Nanobody Substitutions at the Surface of a DUF1667 Protein

A surface that mixes nonpolar and polar groups sets a binder two tasks: to cover the hydrocarbon closely, and to replace the hydrogen bonds to water that polar groups give up on burial. The site considered here, on a DUF1667 domain-containing protein from an Oscillospiraceae bacterium, posed both. Its helices presented alanines among polar side chains, while its loops carried hydrophobic residues, aspartates and exposed backbone. All structures and outcomes below were computed, and experiments might show different effects on binding.

Target sequence, possibly one domain of the protein: MNRELTCIICPKGCLLRVEGNESDLIATGNACPRGAQYAKQECTNPVRTLTTVLRVSNRCDTMVAVKTLRPIPKAAIPAAMAQLRNITVTAPVSIGDTVLDDLFGSPVVVTKGAE

Starting nanobody: QVQLQESGGGLVQPGGSLRLSCAASGDLSSINFVGWYRQAPGHQRELVAVKTSDGKAYYTESVKGRFTISRDNARKMVYLQMNSLKPEDTAVYYCNAKRLEPRGRRYSYVSYWGQGTQVTVSS

Residues are numbered sequentially along each chain, without an antibody numbering scheme. In the starting model, the binder's CDR1 and CDR2 loops lay against the target's helical surface around A79 and Q83, while CDR3 reached the loops around I87 and D101. Each variant was made from the working design, the best found up to that point, and compared with it.

1. The predicted effect of N32D, in CDR1, was positive. The asparagine had only grazed target N86, whereas the aspartate rested against target Q83; binder V50 meanwhile lost contact with target A79. A carboxylate plausibly suited the neighborhood of a glutamine amide, although no hydrogen bond appeared at this stage. N32D entered the working design.

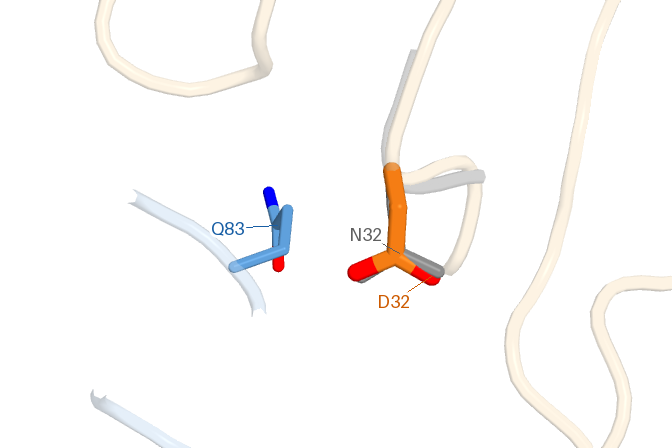
N32D beside target Q83, with the old binder laid onto the new pose, the old side chain in gray, the new in orange and the target in blue. These views use one predicted model apiece and draw its polar contacts as dashes; a bond that most other predictions lack is treated as absent in the text.

2. Introducing D32G at the same position gave a decline in predicted binding. Glycine kept only a faint contact with target Q83, and binder F33 parted from target A79. Removing the side chain probably cost contact area and loosened CDR1. D32 was retained.

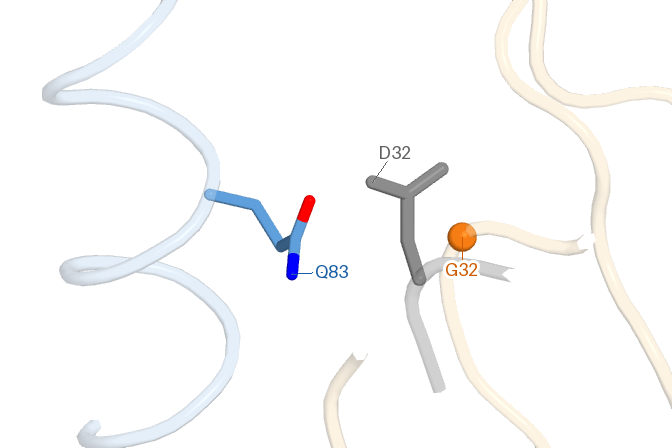
D32G near target Q83.

3. The affinity of the CDR3 variant R106P was estimated to be far below that of the working design. The arginine had lain along target T98 and V99 and formed a salt bridge with D101; with proline, the complex could not be modelled reliably. Lost charge pairing and a constrained backbone were both plausible causes. R106 stayed.

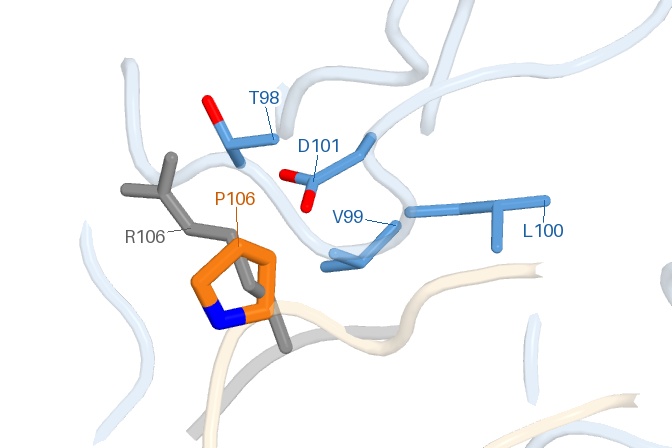
R106P with target T98, V99, L100 and D101.

4. Y58W in CDR2, combined with Y109S in CDR3, probably made a much worse binder. Tryptophan met the same target residues as tyrosine, P78 and A79. Serine gave up the ring's contacts with target L100 and L103, instead touching D102 and forming a backbone hydrogen bond with D101. Binder V50 and L100 gained contacts, but binder R106 lost its salt bridge. Uncovering the leucines may have been costly, though neither substitution was isolated. Both were discarded.

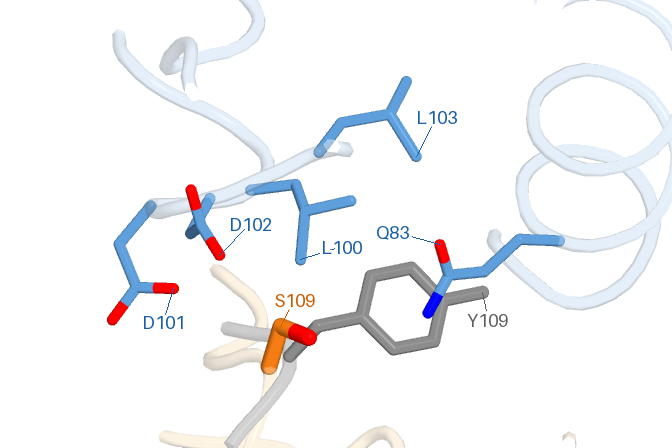
Y109S with target Q83, L100, D101, D102 and L103.

5. The modelled effect of K56T, in CDR2, was favorable. Lysine had made no lasting contact, whereas threonine settled against target P78 and A79, its compact, methyl-bearing side chain apparently suiting these small nonpolar residues. The pose also shifted: binder Y58 gained target P73, A75 and A76, while binder L47 left P73 and A75, and binder F33 left A79. The benefit may therefore have come partly from reseating the nanobody. K56T was carried forward.

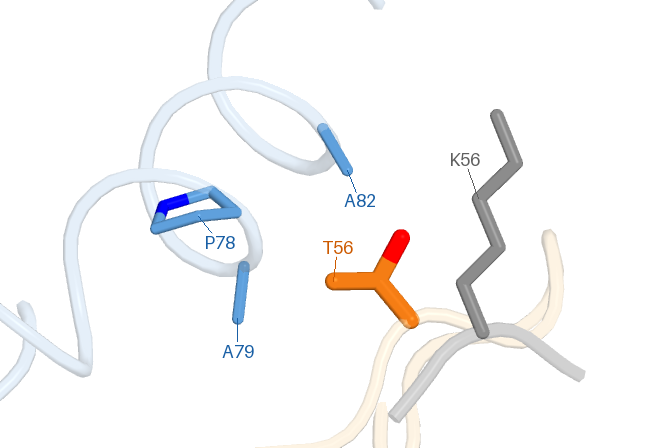
K56T with target P78, A79 and A82.

6. Introducing R105N into CDR3 produced no appreciable shift in predicted binding. Arginine had donated hydrogen bonds to the target backbone at T90 and P92, while asparagine merely brushed T98. Those bonds evidently offered little net gain, perhaps because water could satisfy the same groups. The working design was unchanged.

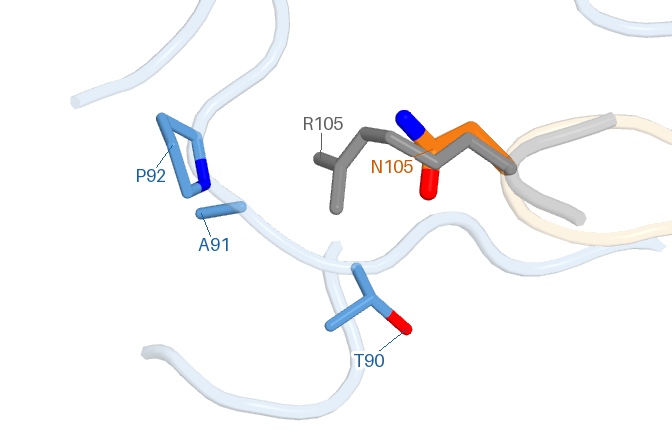
R105N with target T90, A91 and P92.

7. For T52I, in CDR2, the estimated affinity was much lower than that of the working design. Threonine had contacted target A79; isoleucine reached A82 as well, but binder F33 lost target F104. The larger side chain may have disturbed the fit nearby, although the contacts did not fully explain the loss. T52 was kept.

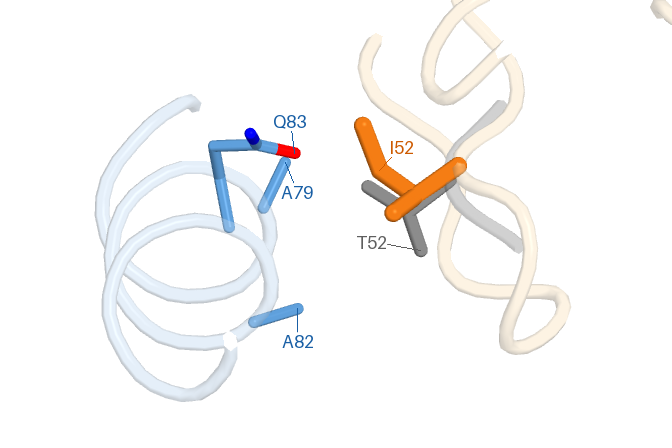
T52I with target A79, A82 and Q83.

8. F33Y in CDR1, together with L100E in CDR3, was predicted to give a far poorer binder. Binder F33 had lain against target Q83 and F104, and binder L100 against target I87. The variant yielded no dependable model of the complex. Each substitution brought a polar group to a largely nonpolar contact, so either could have been responsible. Neither was adopted.

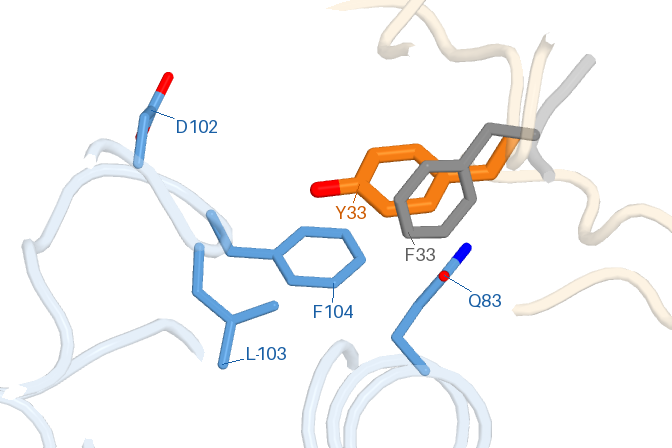
F33Y with target Q83, D102, L103 and F104.

9. The computed effect of S108K, in CDR3, was negative. Serine had hydrogen-bonded to target D101, whereas lysine touched that residue without forming a hydrogen bond or salt bridge. An opposite charge was apparently no replacement for a short, well-placed polar group. S108 remained.

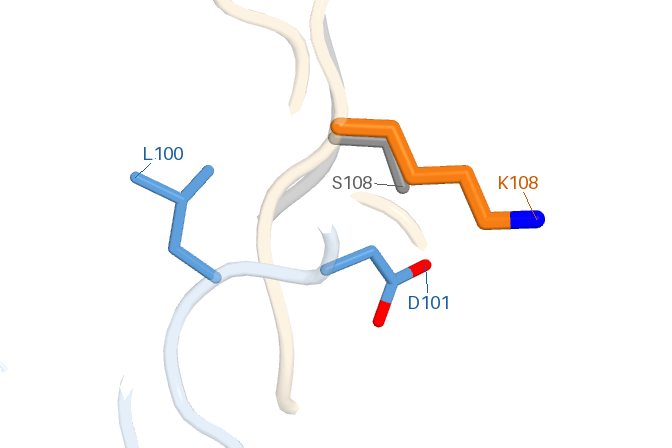
S108K with target L100 and D101.

10. Introducing L100V and Y109H together into CDR3 brought a steep decline in predicted binding. Binder L100 had contacted target I87, while binder Y109 had covered target L100 and hydrogen-bonded to Q83. No trustworthy pose emerged with the replacements. Both were shorter and may have failed to reach their partners, but their effects could not be separated. The pair was rejected.

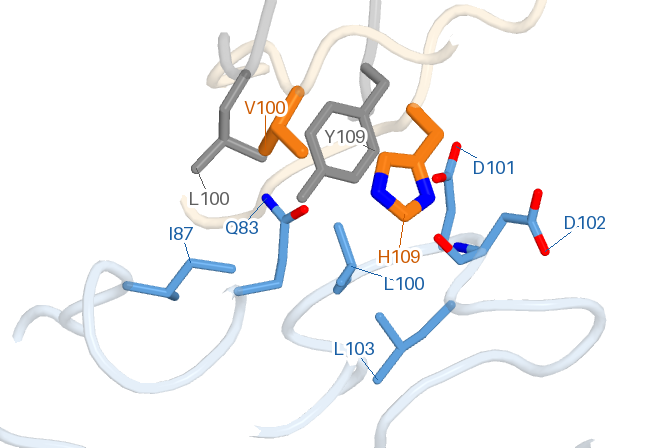
Y109H and L100V with target Q83, I87, L100, D101, D102 and L103.

11. With Y58L in CDR2 and Y107S in CDR3, affinity was estimated to fall far short of the working design's. Binder Y58 had spanned target P73, A75, A76 and F104. Binder Y107 had rested on target I87, hydrogen-bonded to the T88 backbone, and paired its own backbone with that of V99 and D101. Without these rings the binder could not be placed with confidence, and this variant alone could not apportion the loss. Both tyrosines were retained.

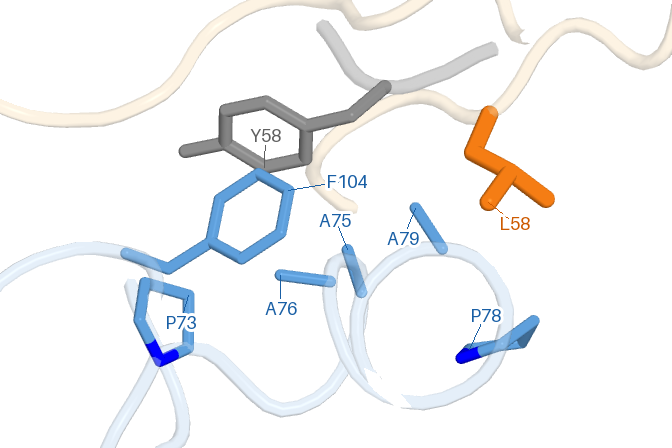
Y58L with target P73, A75, A76, P78, A79 and F104.

12. Y58L by itself was also likely to make a much worse binder. Leucine kept target A75, A76 and F104 but missed P73. Binder L47 and V50 lost target F104, and binder Y107 lost its bond to the T88 backbone, although binder D32 gained a hydrogen bond to target Q83. The broad ring therefore seemed to help seat the whole interface. Y58 stayed.

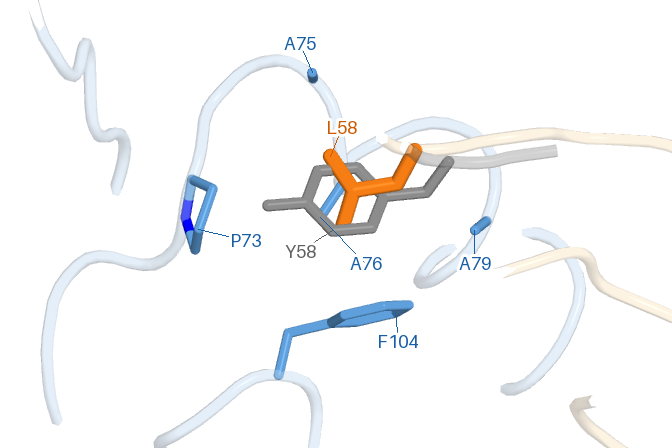
Y58L with target P73, A75, A76, A79 and F104.

13. The predicted effect of Y107G, in CDR3, was strongly negative. The tyrosine had joined contact with target I87 to hydrogen bonds with the backbone of T88, V99 and D101, and glycine left the pose undetermined. Since glycine can still form backbone bonds, the result suggested that the side chain was needed to anchor this segment. Y107 was kept.

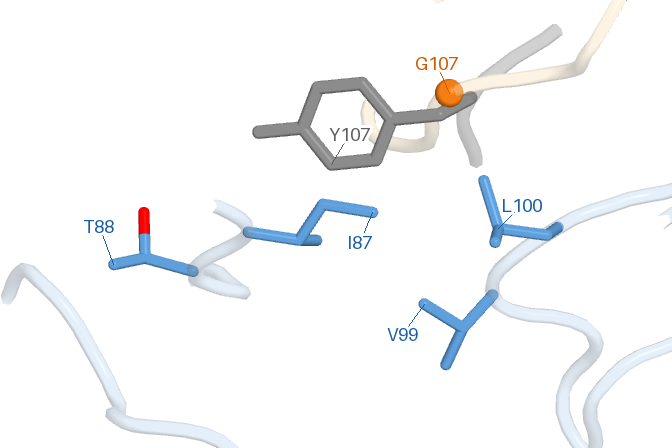
Y107G with target I87, T88, V99 and L100.

14. Introducing L100Y into CDR3 caused a large drop in modelled binding. Leucine had contacted target I87; tyrosine instead met target Q83 and L100 and hydrogen-bonded to the D102 backbone. Binder Y109 lost its own interactions with target Q83 and L100 and moved against D102. The new ring appeared to displace an existing one, so the substitution's added contacts came at a price. It was discarded.

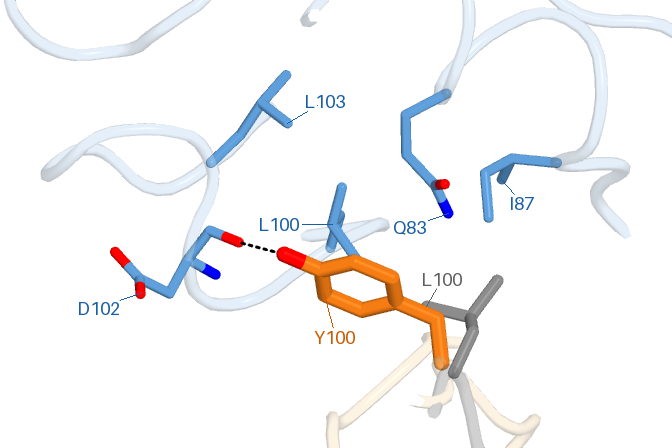
Binder substitution L100Y with target Q83, I87, L100, D102 and L103.

15. The affinity of the CDR3 double variant R103S, R105N was estimated to exceed that of the working design. Binder position 103 made no persistent contact before or after. Asparagine at 105 lost arginine's bond to the target P92 backbone, but bonded to that of T90 and touched V89. Binder R106 left target V99, and binder S108 traded its hydrogen bond to target D101 for simple contact. Because R105N alone had been neutral, the gain probably required R103S, alone or in combination, though the contacts did not explain why. Both were carried forward.

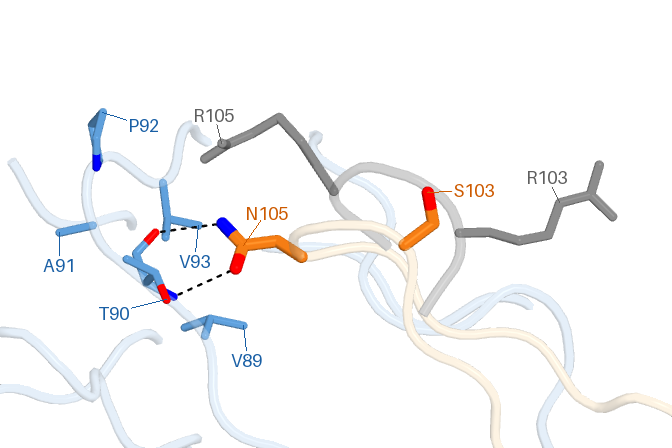
R105N and R103S with target V89, T90, A91, P92 and V93.

16. T52I, applied to this new working design, probably gave a worse binder, though by a smaller margin than before. Threonine had contacted target A79 and A82, while isoleucine met A79 and Q83. Losses in both backgrounds suggested that this CDR2 position preferred threonine's smaller size or its hydroxyl. T52 remained.

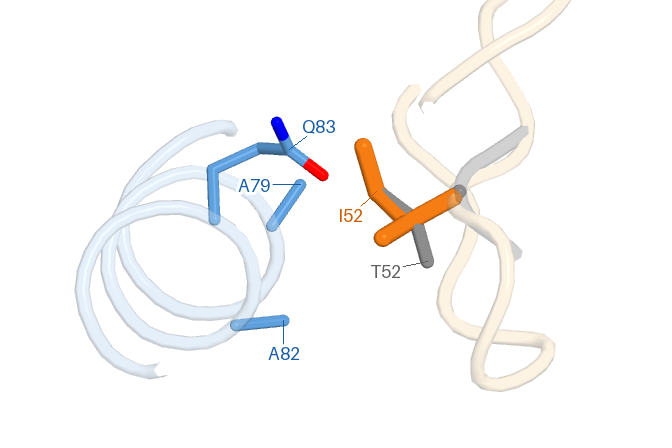
T52I with target A79, A82 and Q83.

The best design overall was variant 15, carrying N32D, K56T, R103S and R105N. It was predicted to bind far better than the starting nanobody, and its interface was modelled with confidence.

Final sequence: QVQLQESGGGLVQPGGSLRLSCAASGDLSSIDFVGWYRQAPGHQRELVAVKTSDGTAYYTESVKGRFTISRDNARKMVYLQMNSLKPEDTAVYYCNAKRLEPSGNRYSYVSYWGQGTQVTVSS

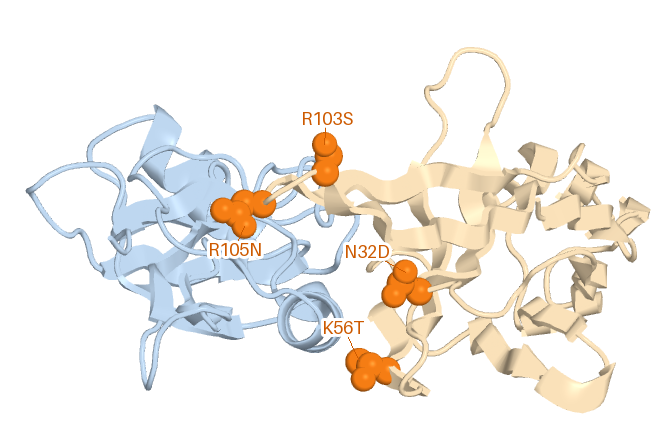
The whole final complex, with the target in pale blue, the binder in pale orange and the side chains that differ from the start as orange spheres.

Against the target's helical surface, the predictions favored compact side chains: aspartate at binder position 32 beside target Q83, and threonines at 52 and 56 over A79 and its neighbors. They favored tyrosine at 58 across target P73, A75, A76 and F104. In CDR3 they favored leucine at 100 and tyrosine at 107 against target I87, with the backbone of 107 paired to the target loop, and arginine at 106 and serine at 108 beside target D101. Binder F33 and Y109 also covered hydrophobic target residues, but were changed only in pairs, so the case for them was less direct. Arginine was dispensable at binder positions 103 and 105. The changes to avoid, by these predictions, were glycine at 32 or 107, proline at 106, lysine at 108, leucine at 58, and added bulk at 52 or 100.